Target, a DUF6876 domain-containing protein from Chryseobacterium (possibly a single domain): MTKRIKRRNSANELYDNYTFPQKLIQYRNGIHITEGIYDIVHNENFSQIIDIICRHKKNFEVEIWKFSRQHENRFTLMASNTLNIPFLKLENIEADFYFDDLILIKKNRLICLPIEENLY

Starting nanobody (VHH): QVQLQESGGGLVQAGGSLRLSCAVSGSIFGFYRMGWYRQAPGKQREFVASIILGEYTFYRDSVKGRFTISRDNAKNTVYLQMNSLKPEDTAVYYCNAKITGPDGELYSPPYWGQGTQVTVSS

The predicted pose of the binder on its target:
Amino acid sequence: MTKRIKRRNSANELYDNYTFPQKLIQYRNGIHITEGIYDIVHNENFSQIIDIICRHKKNFEVEIWKFSRQHENRFTLMASNTLNIPFLKLENIEADFYFDDLILIKKNRLICLPIEENLY
Amino acid sequence: QVQLQESGGGLVQAGGSLRLSCAVSGSIFGFYRMGWYRQAPGKQREFVASIILGEYTFYRDSVKGRFTISRDNAKNTVYLQMNSLKPEDTAVYYCNAKITGPDGELYSPPYWGQGTQVTVSS
Repeated sequence: MTKRIKRRNSANELYDNYTFPQKLIQYRNGIHITEGIYDIVHNENFSQIIDIICRHKKNFEVEIWKFSRQHENRFTLMASNTLNIPFLKLENIEADFYFDDLILIKKNRLICLPIEENLY
Repeated sequence: QVQLQESGGGLVQAGGSLRLSCAVSGSIFGFYRMGWYRQAPGKQREFVASIILGEYTFYRDSVKGRFTISRDNAKNTVYLQMNSLKPEDTAVYYCNAKITGPDGELYSPPYWGQGTQVTVSS
């Protein structure tokens, strides 16, 4: 039985089997992405959001980025430091994204899933 | 100066439960990430569960619905409640912590515990 039709969960819950290091993929603006991020970009129409993250100047060595549904097709993108203090919040982003949220880590010119962070 | 001390491992029958604990000692400003990894003989160490910023939890797919990570902020202790254990959960379980400083930067490599053995018999 599939629950994707009726329920929208965190994308982190589906993309949860990236438990070994893989070759990093060059993306844009000198930033690399992990296999998990690559799969989300291509499977879940996420390139717009990754591009925003890549263009934003670095504020901290480790940044926690959360993409969250407000309602319908409107989303918030928020970034915080490792003390959970936000330094950016963009609202009313229109996106065609199935899930309710996704958390990413940006560090050392790499964007990865939280489960991939300690692999690199 | 920071030390992680794991406890709660042991031998258990399939279908049973264990609760692992990881007490963190030392002078610590704050925690970015705490988590559990495991390694079976002849296999690579693999991610099991983590809690980031004290609120976001993540699990590998094979333990979802059976394992729960939690943190006691007052005791600097992270727990892994393991239910419905299976023989394939047999491994040494390692606690991991990444410490943050007052400026929101990370100053040290991650800290690791020495491991605690979990053995699940059929």

Residues are numbered sequentially along each chain, not by an antibody scheme. The target site includes hydrophobic strand residues (Val62, Ile64, Ile103, Ile105), a stretch from Pro114 to Leu119, loops around Glu61 and Thr82, and a segment from Asn12 to Pro21. The nanobody engages it through all three complementarity-determining regions (CDRs) and its framework.

All structures and outcomes are computed rather than measured, with each mutation's effect inferred from how a predicted interface scores. Each candidate derives from, and is compared with, the best design so far, called the incumbent.

## Candidate 1

The CDR3 mutation p.Pro110Ser is predicted to destabilize the complex and is dropped. Neither residue contacts the target steadily, yet binder Thr100 and Glu105 lose their hydrogen bonds to target Thr82 and the Glu61 backbone. Proline may help shape the loop in this design.

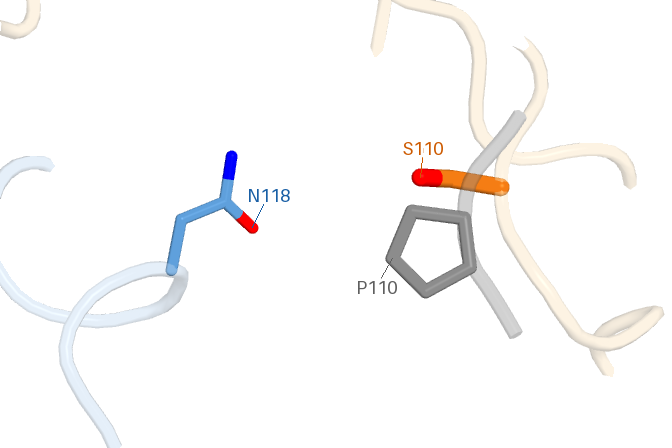
Mutation p.Pro110Ser, with the old side chain in gray, the new one in orange and target Asn118 in blue. Dashes in these pictures mark polar contacts in a single prediction; the text follows the consensus of the predictions, so the two can differ.

## Candidate 2

The pair p.Ile52Leu/p.Thr100Val is superior by the score and becomes the incumbent. In CDR2, Leu52 rests against target Pro114, as isoleucine does. In CDR3, Val100 retains contact with target Leu83 but lacks the hydroxyl that bonds to Thr82. These contacts do not explain the gain, and neither mutation can be credited alone.

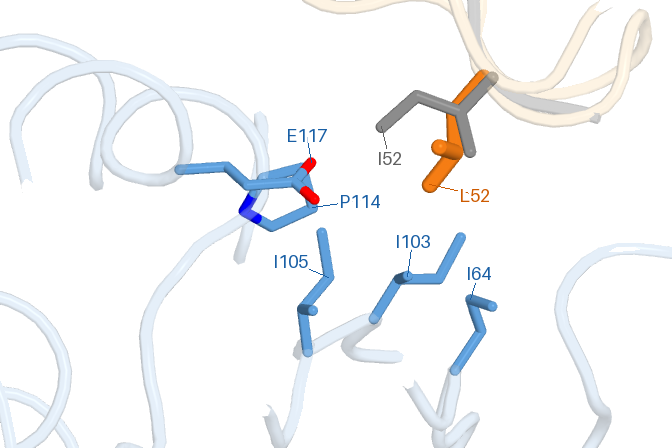
Mutation p.Ile52Leu with target Ile64, Ile103, Ile105, Pro114 and Glu117.

## Candidate 3

Combining p.Phe58Trp/p.Leu106Pro gives a candidate inferior by the score, so the incumbent stands. The larger CDR2 ring keeps its contacts with target Asn12, Ile103 and Pro114 and reaches Glu13, whose backbone loses a hydrogen bond from binder Lys64. CDR3 position 106 trades target Thr82 for Val62. Either ring bulk or proline's backbone constraint could be responsible.

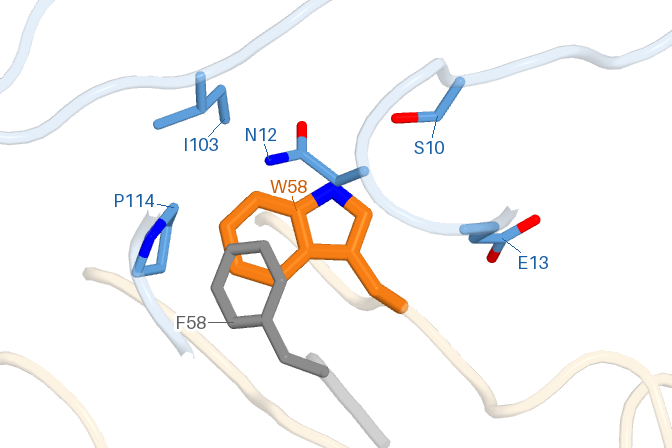
Mutation p.Phe58Trp among target Ser10, Asn12, Glu13, Ile103 and Pro114.

## Candidate 4

In CDR3, p.Lys98Asn is predicted to stabilize the complex greatly and is carried forward. Lysine has no steady target partner, whereas the short, neutral amide hydrogen-bonds to target Asn118. Binder Tyr37 switches its hydrogen bond from that residue to the target Glu117 backbone, and binder Phe47 gains a backbone bond with target Thr19. Binder Leu52 leaves target Pro114 and now lies against Ile64 and Ile105. The benefit plausibly reflects both the new amide bond and this wider adjustment.

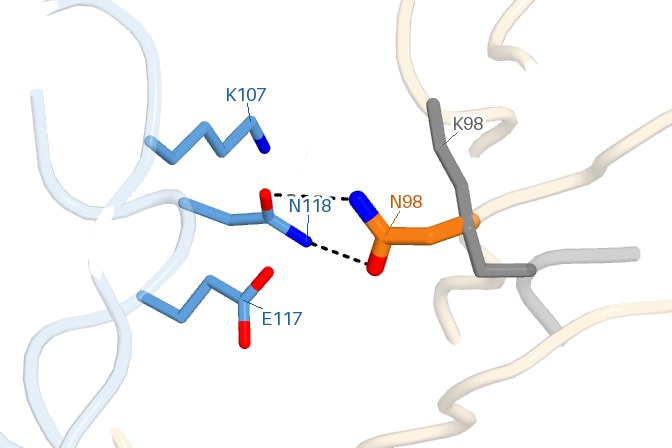
Mutation p.Lys98Asn beside target Lys107, Glu117 and Asn118.

## Candidate 5

The mutations p.Tyr56Asp/p.Ser108Thr are far inferior by the score and are discarded. In the incumbent, CDR2 Tyr56 packs against target Lys66 and Ile103 and hydrogen-bonds to the lysine, while CDR3 Ser108 has no lasting contact. The candidate cannot be placed reliably. Exchanging a ring for a charge beside isoleucine is a likely cause, though it is not isolated here.

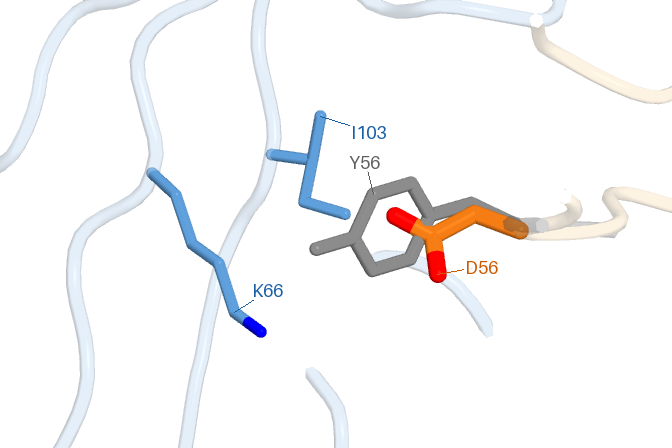
Mutation p.Tyr56Asp overlaid on the incumbent's pose, with target Lys66 and Ile103.

## Candidate 6

Strong destabilization is predicted for p.Leu53His/p.Leu106Phe, and neither mutation is kept. The incumbent's CDR2 Leu53 touches target Ile64, Thr82 and Asn84, and its Leu106 meets target Val62. Flat rings may fit these surfaces less well than leucine, but no dependable binding geometry emerges to show how.

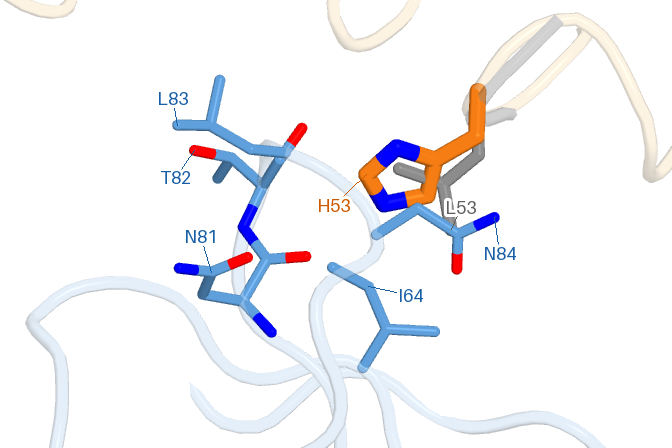
Mutation p.Leu53His laid onto the incumbent's pose, near target Ile64 and Asn81 to Asn84.

## Candidate 7

With p.Leu52Phe/p.Tyr56Trp, the design is far inferior by the score and is set aside. Both mutations enlarge CDR2 side chains that lie against the target's strands, position 52 at Ile64 and Ile105 and position 56 at Lys66 and Ile103. Crowding is a reasonable inference, although the candidate's placement is uncertain.

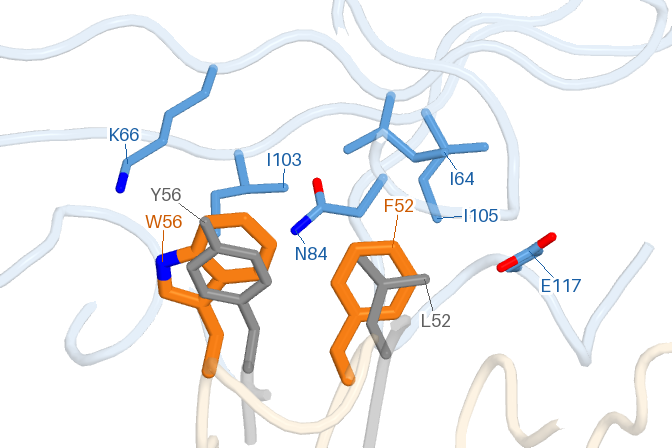
Mutations p.Leu52Phe/p.Tyr56Trp with target Ile64, Lys66, Ile103 and Ile105.

## Candidate 8

The CDR2 mutation p.Tyr59Val leaves predicted stability about unchanged and is not adopted. Either side chain only grazes target Asp16, suggesting that this ring contributes little to the interface.

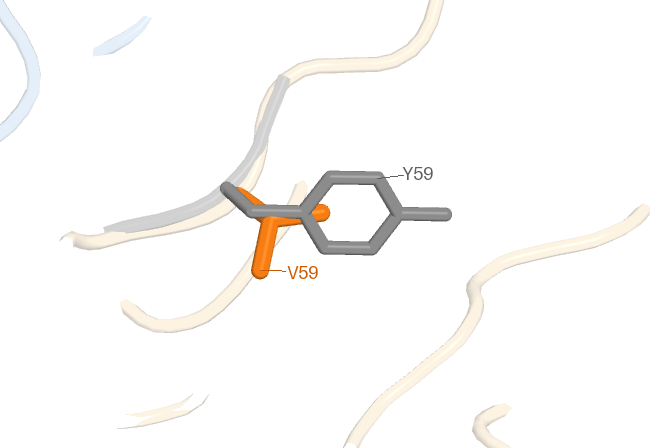
Mutation p.Tyr59Val, with no target residue close enough to draw.

## Candidate 9

By the score, p.Phe29Ala/p.Pro110Thr is comparable to the incumbent, which stays. CDR1 position 29 gives up only a marginal contact with target Leu83. Binder Pro110 by now touches target Asn118, and threonine keeps that contact and adds a hydrogen bond. Binder Asn96 loses its own bond to the same residue, so the changes may cancel.

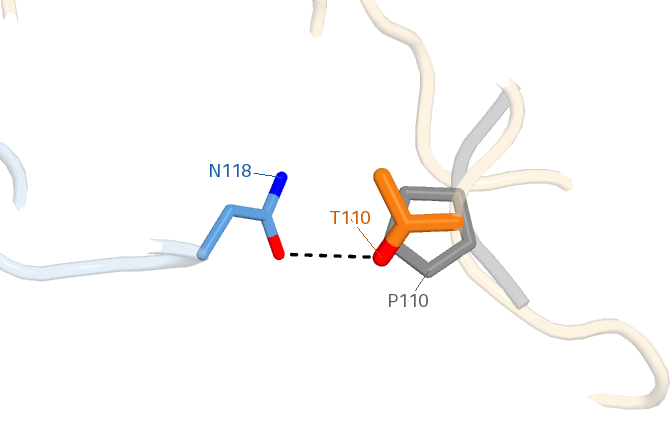
Mutation p.Pro110Thr next to target Asn118.

## Candidate 10

On its own, p.Leu52Thr is predicted to destabilize the complex severely, and leucine is retained. No reliable pose is obtained. Threonine is shorter and more polar, and probably cannot replace leucine's hydrophobic packing against target Ile64 and Ile105.

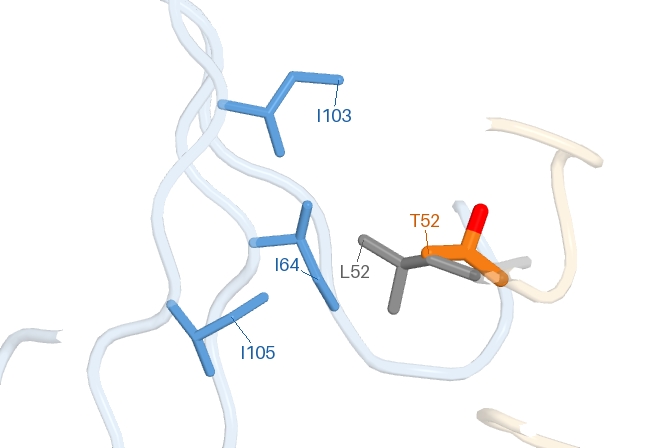
Mutation p.Leu52Thr superimposed on the incumbent's pose, with target Ile64, Ile103 and Ile105.

## Candidate 11

The single mutation p.Tyr56Asn is far inferior by the score and is rejected. Its interface cannot be modelled confidently. Since asparagine is neutral, an added charge is not needed for a large penalty here. The likelier cause is removal of the ring that covers target Lys66 and Ile103.

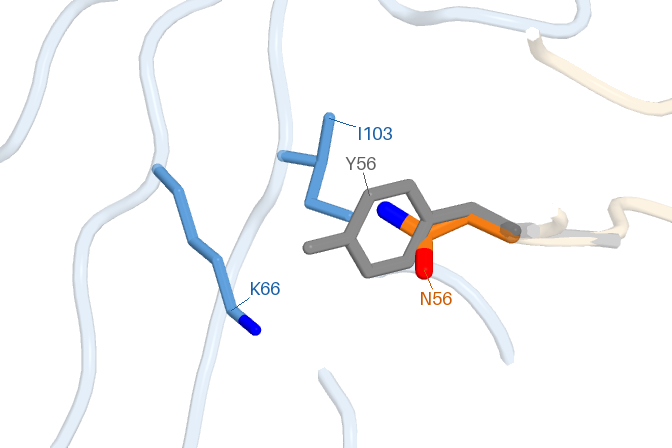
Mutation p.Tyr56Asn on the incumbent's pose, beside target Lys66 and Ile103.

## Candidate 12

A large destabilization is predicted for p.Asn98Gln, so asparagine stays. Glutamine carries the same amide one methylene farther out, which may spoil the fit at target Asn118. The candidate has no trustworthy pose. A lost hydrogen bond is only a partial explanation, because earlier designs with lysine dock without it.

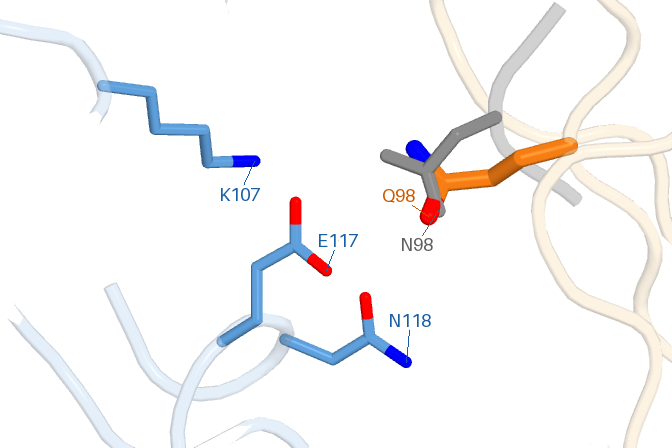
Mutation p.Asn98Gln with target Lys107, Glu117 and Asn118.

## Candidate 13

The CDR1 pair p.Phe31Ile/p.Arg33Ser is predicted to stabilize the complex and becomes the incumbent. Binder position 31 makes no steady contact in either form. Binder Ser33 only brushes target Glu117 and Asn118, forfeiting arginine's salt bridge to the glutamate.

Elsewhere, binder Tyr37 returns to target Asn118, and binder Glu105 regains its bond to the target Glu61 backbone. Binder Tyr56 and Asn96 lose their bonds to target Lys66 and Asn118, respectively. The smaller serine may let the interface settle differently, but the two mutations' effects are not separated.

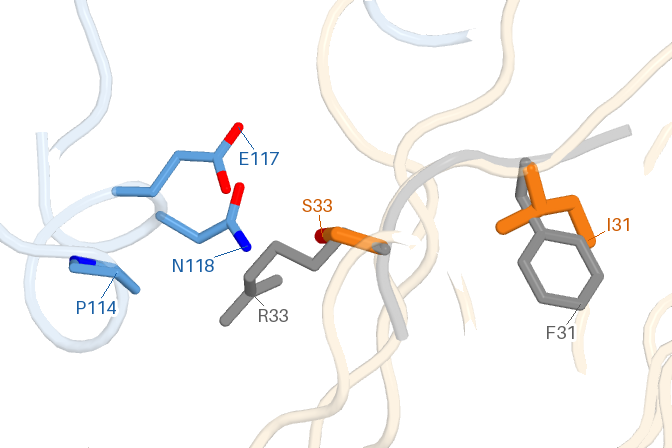
Mutations p.Phe31Ile/p.Arg33Ser with target Pro114, Glu117 and Asn118.

## Candidate 14

Together, p.Tyr56Asp/p.Leu106Phe are far inferior by the score and are not retained. They replace the side chains touching target Ile103 and Val62, and the binding orientation becomes uncertain. Both appear in earlier unfavorable pairs, so either or both may be responsible.

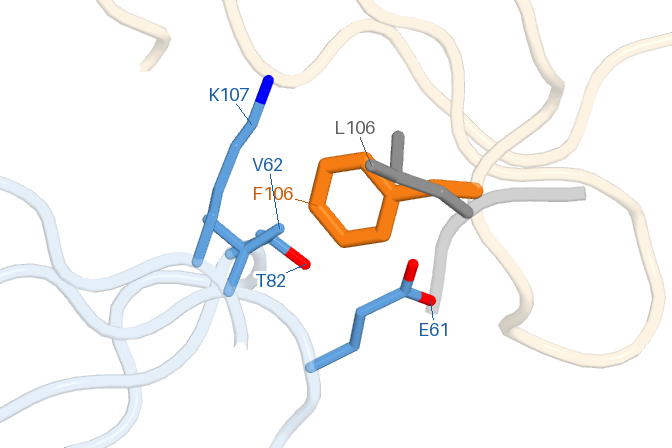
Mutation p.Leu106Phe overlaid on the incumbent's pose, with target Glu61, Val62, Thr82 and Lys107.

## Candidate 15

In CDR2, p.Phe58Leu is predicted to destabilize the complex and is dropped. Phenylalanine spans target Asn12, Ile103, Pro114 and Ile115, whereas leucine reaches only Pro114 and Ile115. Binder Leu52 also loses target Ile64 and Ile105. Gains elsewhere, including a hydrogen bond from binder Arg60 to target Thr19, apparently do not make up for the ring's broad coverage.

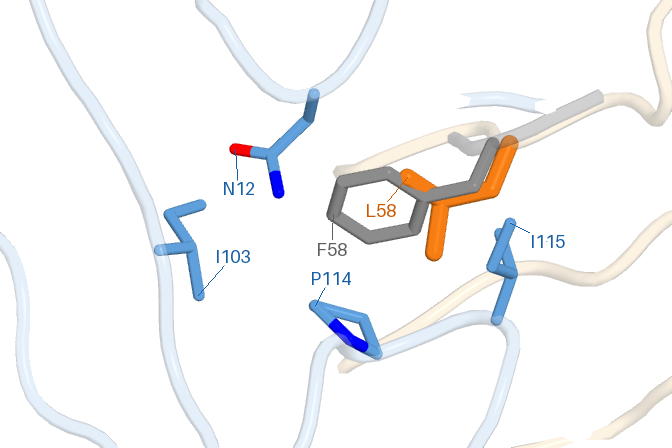
Mutation p.Phe58Leu among target Asn12, Ile103, Pro114 and Ile115.

## Candidate 16

The combination p.Phe58Ser/p.Leu106Glu is far inferior by the score, leaving the incumbent in place. Serine removes the ring that bridges target Ile103 and Pro114, and glutamate puts a charge where leucine meets target Val62. Both plausibly cost hydrophobic packing, although the new contacts cannot be assigned reliably.

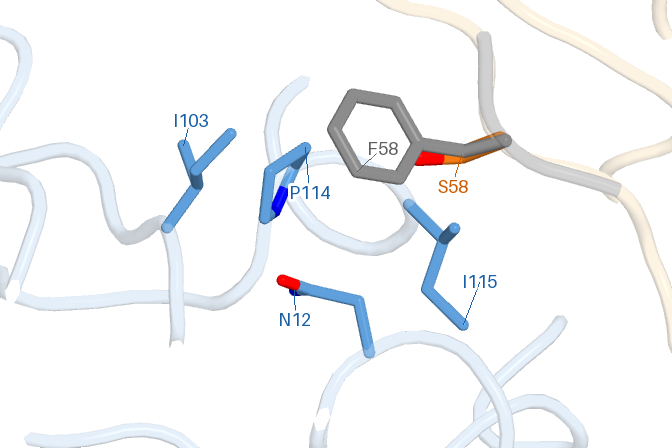
Mutation p.Phe58Ser laid onto the incumbent's pose, with target Asn12, Ile103, Pro114 and Ile115.

## Candidate 17

The pair p.Leu53Ile/p.Leu106Phe is predicted to destabilize the complex greatly and is discarded. Binder Ile53 only skims target Thr82, losing leucine's contacts with Ile64 and Asn84, while binder position 106 moves from target Val62 to Glu61. The whole nanobody shifts: its Ser33 gains hydrogen bonds to target Glu117 and Asn118, but its Tyr32 stops packing against target Thr82 and Glu117. Altered branching, added bulk or both may cause the displacement.

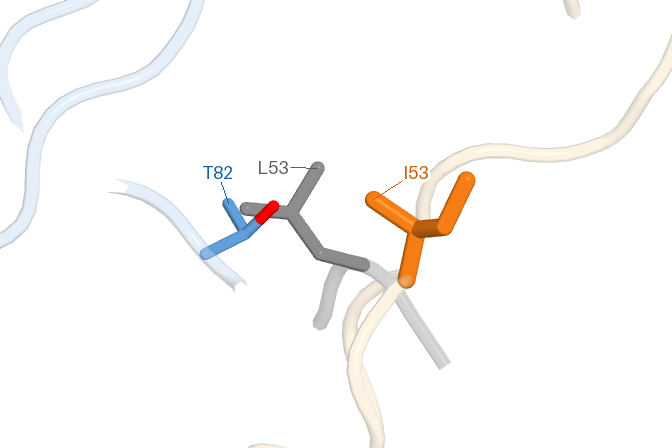
Mutation p.Leu53Ile near target Thr82, with the old binder laid onto the new pose.

## Overall design and target preferences

The best design is candidate 13: QVQLQESGGGLVQAGGSLRLSCAVSGSIFGIYSMGWYRQAPGKQREFVASILLGEYTFYRDSVKGRFTISRDNAKNTVYLQMNSLKPEDTAVYYCNANIVGPDGELYSPPYWGQGTQVTVSS

It carries p.Phe31Ile/p.Arg33Ser/p.Ile52Leu/p.Lys98Asn/p.Thr100Val, is far superior to the start by the score, and has a confidently predicted interface.

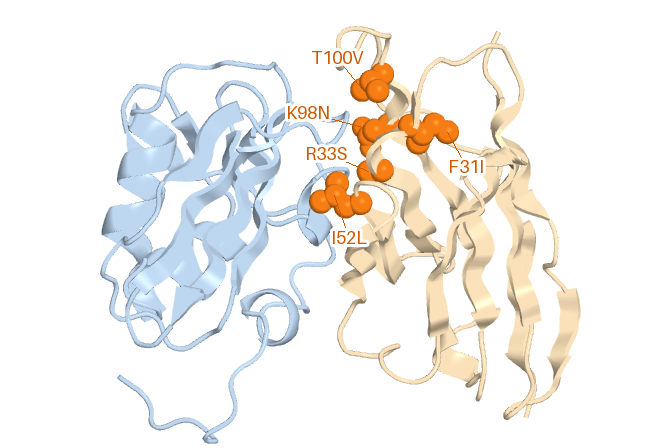
The whole final complex, with the target in pale blue, the binder in pale orange and side chains that differ from the start as orange spheres.

The predictions favor a closely fitted, hydrophobic CDR2. This means leucine at binder position 52 against target Ile64 and Ile105, leucine at 53 against target Ile64, Thr82 and Asn84, tyrosine at 56 over target Ile103, and phenylalanine at 58 across target Asn12, Ile103, Pro114 and Ile115. In CDR3, they favor asparagine at 98 to hydrogen-bond with target Asn118. Leucine at binder position 106, against target Val62, also appears preferred, although its replacements are tested only in pairs.

Binder Tyr32 and Tyr37 hydrogen-bond to target Glu117 and Asn118, the binder Phe47 backbone pairs with target Thr19, and binder Lys64 forms a salt bridge with target Asp16. These positions are never mutated, so their value is inferred from contacts alone. Binder positions 29 and 59 appear tolerant, and the salt bridge from position 33 is dispensable.

Single mutations argue against small polar residues at binder positions 52 and 56, loss of the ring at 58, and longer side chains at 98. Paired mutations suggest, less directly, avoiding extra bulk where the nanobody already packs closely against the target.